User: The target is a DUF86 domain-containing protein from Runella, and the binder is a nanobody. What is the site like?

Target sequence: MKSDLLYLEHIQGCLLTIIEYTEEVSLEQFMQQRMIQDACIRQFEVMGEATKRVSMELREKYPSIKWKQMAGFRDRLIHDYLNVDLDLVWNASKYTSISLLIEIEEVLRVEINNEQTN

Starting nanobody: QVQLQESGGGLVQAGGSLRLSCAASERISRFVYWGWFRQAPGREREFLAQILLKIDNTYYAESVKDRTTISRDNAKNTVYLEMNNLNADDTGIYFCAATTSKSKRLYDNYEYWGQGTQVTVSS

Predicted structure:
């Protein structure tokens, strides 16, 4: 429990940070700004590492969440050793991050409440 | 120094509606989560509603979710609580709270609290 909540909070933090990084950023600006691109990719890497540390017990409790995809998320963004898939990075940062955050927020609410009632 | 101030309390008739405002000394968008709580005399403080500002993701206590709305207005720099169909059990002191932390527990770990505003429901 404590370990899982810690890693879920790390995932939450990464997603919030990605959303902040791309706030009021257009696709054109994103494609021209390597620093934002790298910052978002770094956050997805940290998210993936934290996801790997979430227990299988918790992951099985929430099977609708794409834990495996989250754990390997950086590798999906950096598929070609020559180039990063910037379109995928943009879509993940701008849209997927929000949907993942909503799911993680619900898991946190349920798991924190369960700890307090036990 | 962050300061929060609730307003909009007072006497409300049973079956009526409540609209509370929470103003902050800083821009509300600098906070990650906003929440509303209440406390009846002799009882523990009760969570009512929470909003994650960046994406307007809201969460409500089960006991009030069907008649309660938390919202914000960036232009007025204000977070609101609306509650309908009030009854005597809704009487108490209502507090807004906020946190700048991205990784804190959602219900119990708010950094900043208002002084509270009294709401009294009469028949």
């Amino acid at each position: 429990m404590k370990s899982d909540l810690l890693y879920l909070e790390h995932i939450q933090g990464c997603l919030l940070t990605i959303i902040e990084y791309t706030e009021e950023v257009s696709l054109e600006q994103f494609m021209q700004q390597r620093m934002i691109q790298d910052a978002c990719i770094r956050q997805f890497e940290v998210m993936g590492e934290a996801t790997k540390r979430v227990s299988m017990e918790l992951r099985e409790k929430y099977p609708s969440i794409k834990w495996k995809q989250m754990a390997g998320f950086r590798d999906r963004l950096i598929h070609d050793y020559l180039n990063v898939d910037l379109d995928l990075v943009w879509n993940a940062s701008k849209y997927t991050s929000i949907s993942l955050l909503i799911e993680i927020e619900e898991v946190l609410r349920v798991e924190i409440n369960n700890e307090q009632t036990n | 120094q962050v300061q929060l101030q609730e307003s909009g309390g007072g006497l409300v008739q049973a079956g009526g509606s409540l609209r509370l405002s929470c103003a902050a000394s800083e821009r509300i968008s600098r906070f990650v989560y906003w929440g509303w709580f209440r406390q009846a005399p002799g009882r523990e403080r009760e969570f009512l509603a929470q909003i994650l500002l960046k994406i307007d993701n809201t969460y409500y206590a089960e006991s009030v979710k069907d008649r309660t709305t938390i919202s914000r207005d960036n232009a007025k720099n204000t977070v609101y609580l609306e509650m309908n169909n009030l009854n005597a059990d809704d009487t108490g002191i209502y507090f807004c709270a906020a946190t700048t932390s991205k990784s804190k527990r959602l219900y119990d770990n708010y950094e900043y609290w208002g002084q509270g505003t009294q709401v009294t429901v009469s028949s």

Reply: The site is mostly helical, with hydrophobic target residues such as Leu16, Ile98 and Leu101 among charged ones such as Glu20, Glu23, Glu105 and Arg109. All three of the nanobody's CDR loops reach it. Numbering runs sequentially along each chain, rather than following an antibody scheme. Every structure and outcome here is computed, not measured.

User: The first trial combines Val32→Pro in CDR1 with Lys54→Arg in CDR2. The valine grazes target Leu16, and the lysine forms a salt bridge with target Glu23. Is the pair harmful or helpful to the complex?

Reply: Very harmful, by prediction, so the starting design stays. The variant cannot be placed reliably on the target, which leaves no contacts to interpret. Proline may distort CDR1 by restricting its backbone, but its effect cannot be separated from the arginine's.

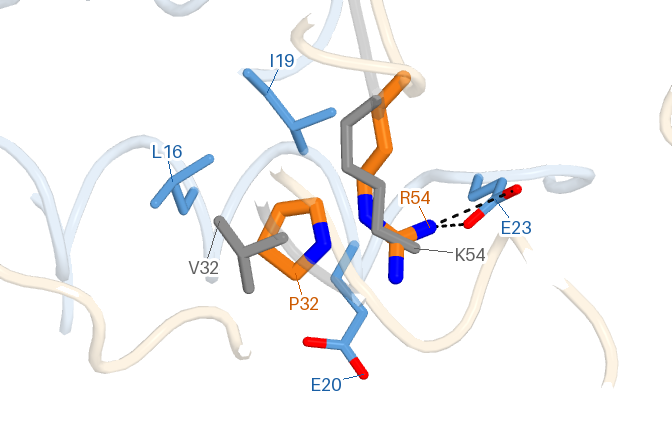
Binder Val32→Pro and Lys54→Arg, with old side chains in gray, new ones in orange, and target Leu16, Ile19, Glu20 and Glu23 in blue. Dashes in these pictures mark polar contacts in a single prediction; the text counts only contacts that most of the models share.

User: Next come Val32→Tyr and, in CDR3, Ser103→Arg. The valine has that faint contact with target Leu16, and the serine just reaches target Glu9 and Gln12. Could you tell me whether these improve affinity?

Reply: Yes, predicted affinity improves, and both carry forward. Binder Tyr32 hydrogen-bonds to target Glu20, while binder Arg103 lies against target Glu9 and His10 and hydrogen-bonds to the histidine. Longer side chains probably reach polar partners the short ones miss, though either substitution could account for the gain.

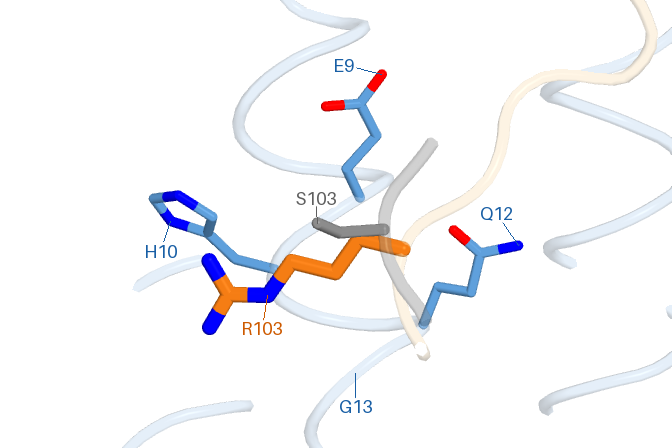
Binder Ser103→Arg beside target Glu9, His10, Gln12 and Gly13.

User: Lys104 in CDR3 has a backbone hydrogen bond with target Gln12. Does Lys104→Leu improve binding, or is it a liability?

Reply: It improves modelled binding and joins the best design so far. The leucine nestles against target Glu105, Leu108 and Arg109. Elsewhere, binder Tyr32 settles onto target Leu16 and Glu20, although binder Arg103 loses target His10. Even charged residues have hydrocarbon stems, so leucine plausibly suits this patch, and it removes a positive charge near the target arginine.

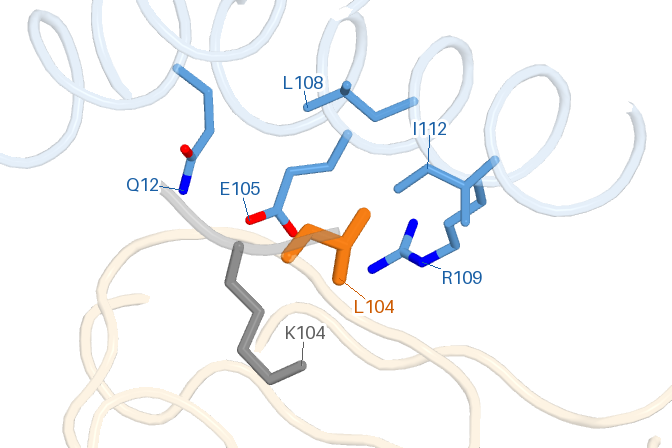
Binder Lys104→Leu with target Gln12, Glu105, Leu108, Arg109 and Ile112.

User: In CDR2, Leu52 rests against target Leu16 and Leu101. Leu52→Tyr: keep or toss, binding-wise?

Reply: Toss; predicted binding worsens sharply. No trustworthy bound arrangement emerges, so contacts cannot show why. A reasonable inference is that a large ring with a polar tip fits poorly where leucine meets the target's hydrophobic side chains.

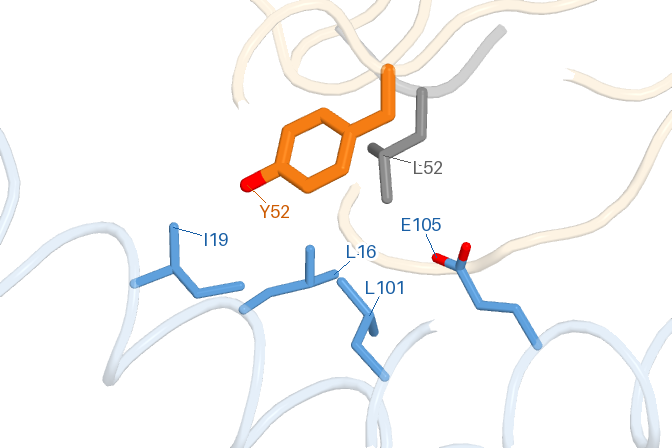
Binder Leu52→Tyr among target Leu16, Ile19, Leu101 and Glu105.

User: Tyr33 in CDR1 hydrogen-bonds to target Gln12 and Glu105 and leans on the latter. Binder Arg103 now only skims target Glu9 and Gln12. How would binding shift with Tyr33→His and Arg103→Asn?

Reply: It is predicted to weaken, so neither is kept. The histidine retains the contacts with target Glu105 but loses the bond to Gln12, while the asparagine stays as peripheral as the arginine. Histidine may be too short to bridge both partners, though this trial does not isolate it.

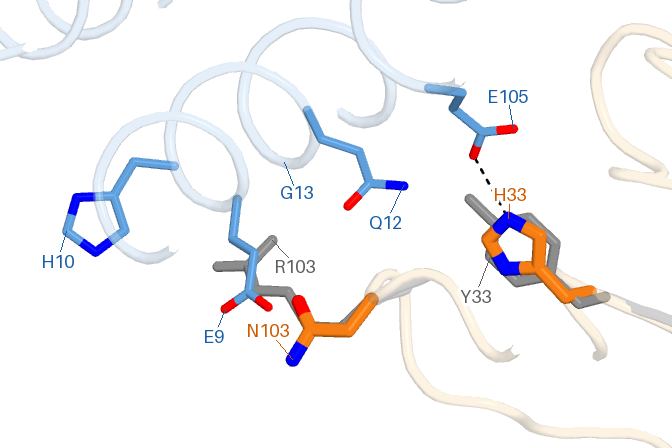
Binder Tyr33→His and Arg103→Asn with target Glu9, His10, Gln12 and Glu105.

User: Binder Leu104 sits against target Glu105, Leu108 and Arg109. Tyr107, also in CDR3, hydrogen-bonds to target Asn113 and contacts Gln116. Tell me whether Leu104→Phe with Tyr107→Glu binds better or worse than the best design so far.

Reply: Neither; computed binding looks about equal, and the pair is not adopted. Phenylalanine covers the same patch and extends to target Ile112, while the glutamate finds no lasting partner. Both substitutions may be tolerated, or a gain at one position may offset a loss at the other.

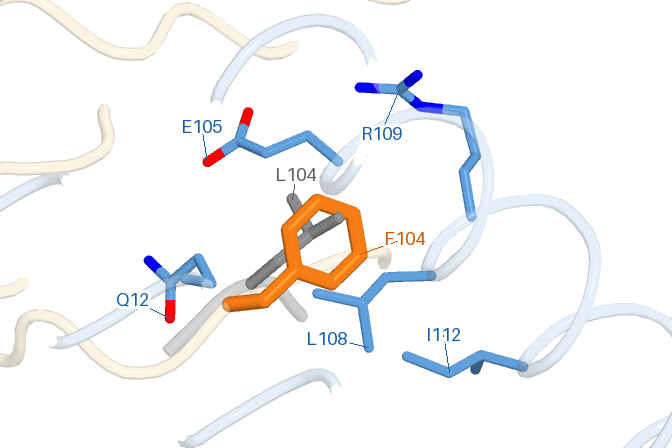
Binder Leu104→Phe beside target Glu105, Leu108, Arg109 and Ile112.

User: Now Tyr33→His comes with Asn57→His in CDR2. The tyrosine bridges target Gln12 and Glu105, and the asparagine touches target Ile102 and hydrogen-bonds to Glu105. Is this harmful or helpful?

Reply: Harmful in the prediction, so both are dropped. Binder His33 again lacks the bond to target Gln12, and binder His57 keeps target Ile102 but loses the bond to Glu105. New contacts elsewhere, including a hydrogen bond from binder Gln50 to target Arg109, apparently do not compensate. Either lost bond could matter.

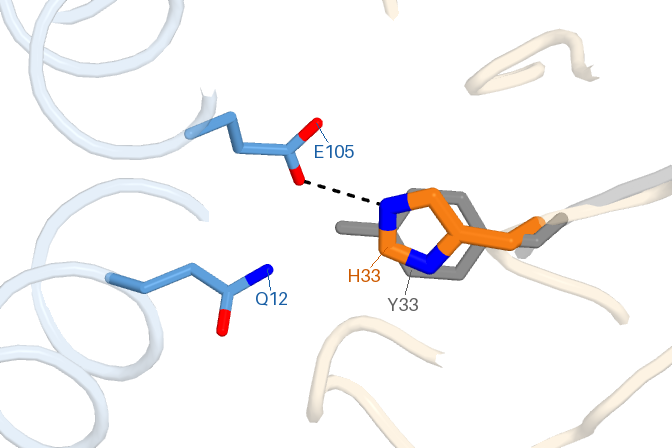
Binder Tyr33→His with target Gln12 and Glu105.

User: Binder Arg103 skims target Glu9 and Gln12, while binder Tyr107 bonds to target Asn113 and rests on Gln116. Could you tell me whether Arg103→Lys with Tyr107→Phe improves affinity?

Reply: No, predicted affinity is steady, and the design stays as it is. The lysine makes the same faint contacts as the arginine. Phenylalanine, lacking the hydroxyl, loses the hydrogen bond and only brushes target Asn113 and Gln116, which suggests that this bond contributes little.

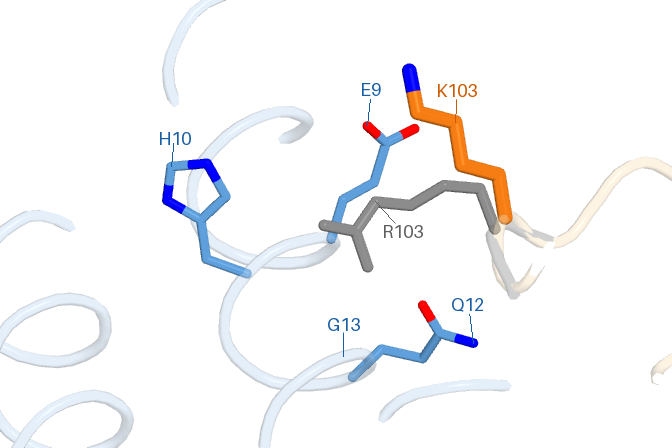
Binder Arg103→Lys near target Glu9, His10, Gln12 and Gly13.

User: Take Arg103→Lys alone, starting from the same light contact with target Glu9 and Gln12. Does it improve binding, or is it a liability?

Reply: Neither; it is predicted to be neutral, so arginine remains. The lysine lies against target Glu9, and binder Tyr107 fits more closely against target Asn113. The two positive side chains seem interchangeable here.

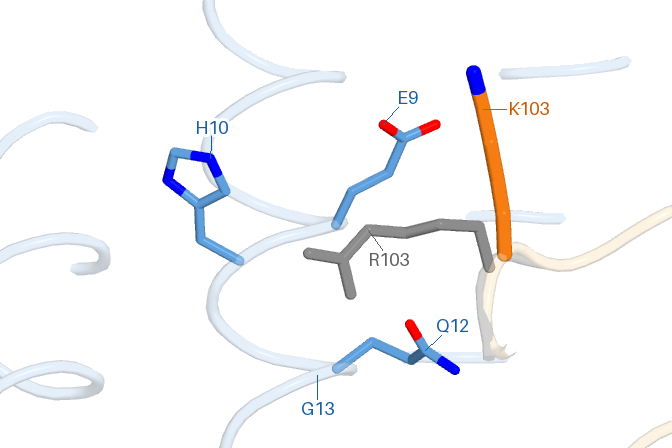
Binder Arg103→Lys with target Glu9, His10, Gln12 and Gly13.

User: Binder Asn57 contacts target Ile102 and hydrogen-bonds to target Glu105. Asn57→Val: keep or toss?

Reply: Toss; modelled binding worsens. Valine still meets target Ile102, but its side chain cannot hydrogen-bond to Glu105. Binder Gln50 gains a bond to target Arg109, while binder Tyr32 loses its close fit against target Glu20. Histidine at position 57 also loses the Glu105 bond, so asparagine's small amide may be what suits this spot.

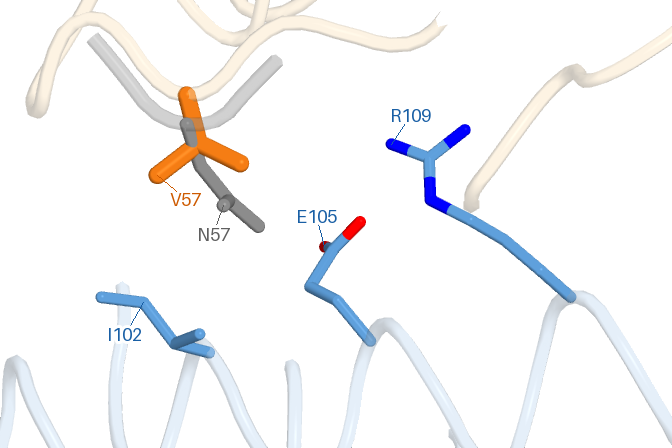
Binder Asn57→Val beside target Ile102, Glu105 and Arg109.

User: Tyr59 in CDR2 lies against target Arg109. How would binding shift if the binder took on Tyr59→Gly?

Reply: It is not expected to shift much, and tyrosine is retained. Glycine hardly reaches target Arg109, while binder Leu106 picks up target Ile112. Either the ring contributes little despite its size, or the new contact makes up for it.

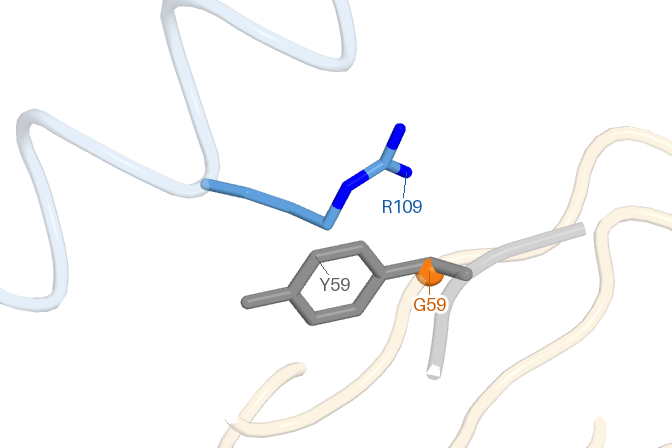
Binder Tyr59→Gly next to target Arg109.

User: Binder Leu52 rests on target Leu16 and Leu101, and binder Leu104 on target Glu105, Leu108 and Arg109. Tell me whether Leu52→Asn with Leu104→Asp leaves binding better or worse.

Reply: Far worse, as predicted, so both leucines stay. The asparagine leaves the target leucines and hydrogen-bonds to target Glu105. The aspartate gives up its patch and has only a backbone hydrogen bond with target Gln12. Lost hydrophobic contact is a likely cause, perhaps with repulsion between the aspartate and target Glu105, but neither substitution can be blamed alone.

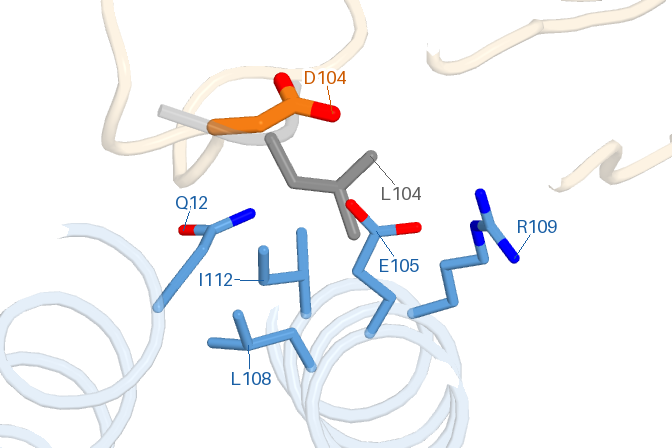
Binder Leu104→Asp with target Gln12, Glu105, Leu108 and Arg109.

User: Lys102 in CDR3 forms a salt bridge with target Glu20. It also lies along target Leu16, hydrogen-bonds to Thr17 and has a backbone bond with Gln12. Is Lys102→Arg harmful or helpful?

Reply: Helpful, by prediction, and this becomes the best design so far. Arginine preserves all those interactions. Binder Arg105 gains contact with target Ile112, while binder Tyr107 loses its bond to target Asn113. The unchanged partners at position 102 do not explain the gain, though arginine's broad guanidinium group may engage target Thr17 and Glu20 with better geometry.

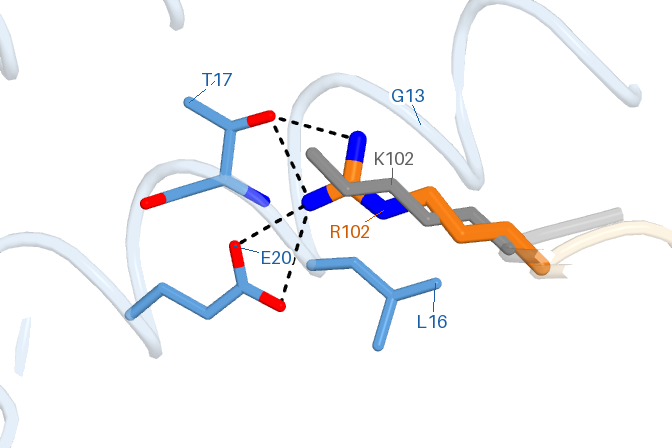
Binder Lys102→Arg beside target Gly13, Leu16, Thr17 and Glu20.

User: Binder Leu52 now touches target Leu16, Leu101 and Glu105, and binder Arg102 engages target Gln12, Leu16, Thr17 and Glu20. Does Leu52→Phe with Arg102→Asn improve binding, or is it a liability?

Reply: It is a large predicted liability and is discarded. Phenylalanine keeps the leucine's neighbours. Asparagine retains target Gln12 and Leu16 but loses the Thr17 hydrogen bond and Glu20 salt bridge. A short, neutral side chain probably cannot replace arginine there, although crowding by the ring at position 52 may also contribute.

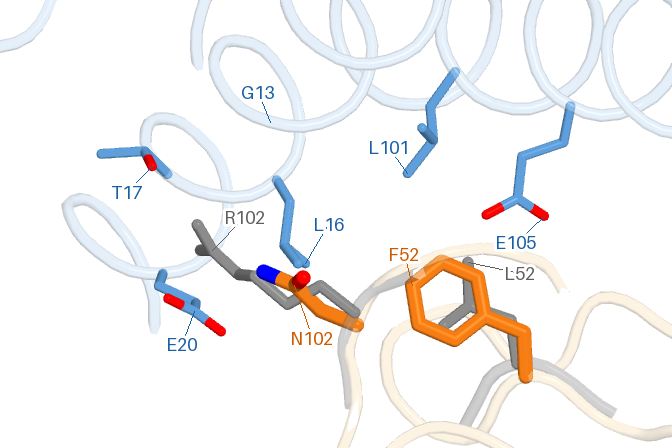
Binder Leu52→Phe and Arg102→Asn with target Leu16, Thr17, Glu20, Leu101 and Glu105.

User: In the best design so far, binder Arg103 forms a salt bridge with target Glu9. Arg103→Lys in this setting: keep or toss?

Reply: Either, since predicted binding is about the same; arginine stays. Lysine only grazes target Glu9, and binder Arg105 loses target Ile112. The salt bridge therefore seems to add little, perhaps because water competes for these charges.

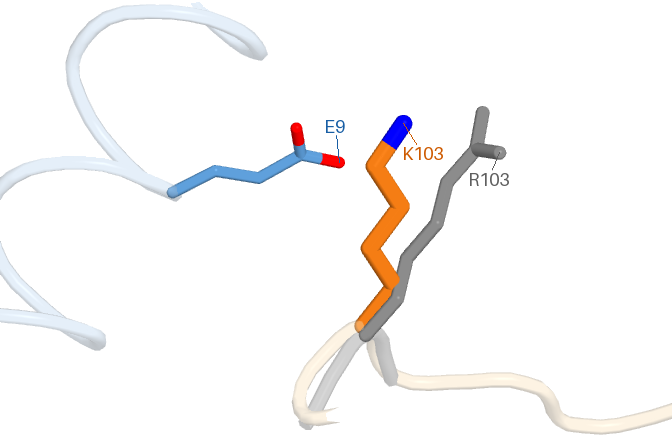
Binder Arg103→Lys next to target Glu9.

User: Which design is best overall?

Reply: The one carrying Val32→Tyr, Lys102→Arg, Ser103→Arg and Lys104→Leu. It is predicted to bind far better than the starting nanobody, and its interface is modelled with confidence.

Final nanobody: QVQLQESGGGLVQAGGSLRLSCAASERISRFYYWGWFRQAPGREREFLAQILLKIDNTYYAESVKDRTTISRDNAKNTVYLEMNNLNADDTGIYFCAATTSRRLRLYDNYEYWGQGTQVTVSS

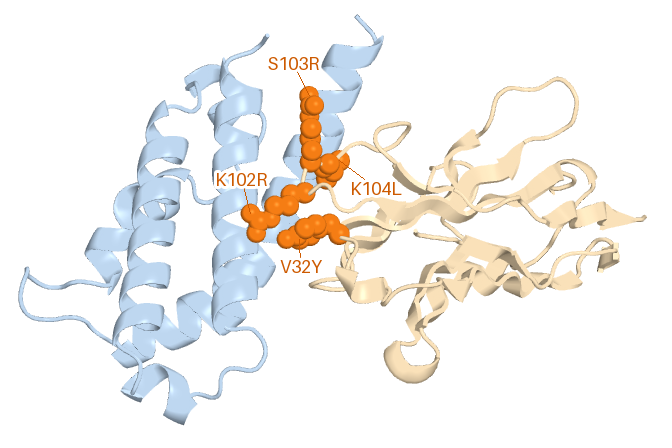
The whole final complex, with the target in pale blue, the binder in pale orange and the side chains that differ from the start as orange spheres.

User: What does this target want from a binder?

Reply: The predictions favor hydrophobic contacts supported by polar side chains that reach the target's glutamates. Binder Leu52 covers target Leu16 and Leu101, and leucine at binder position 104 lies against target Glu105 and Arg109, where phenylalanine may also serve. Binder position 102 does best with arginine, reaching target Thr17 and Glu20.

They also favor binder Tyr33 bridging target Gln12 and Glu105, binder Tyr32 bonding to target Glu20, and binder Asn57 beside target Ile102, though the evidence for both tyrosines comes from paired substitutions. Binder positions 59 and 107 look more forgiving, and 103 accepts arginine or lysine.

On the binder, the predictions argue against tyrosine at 52 and valine at 57. With less certainty about each one's share, they also disfavor phenylalanine or asparagine at 52, histidine at 33 or 57, asparagine at 102, aspartate at 104, and proline at 32 paired with arginine at 54.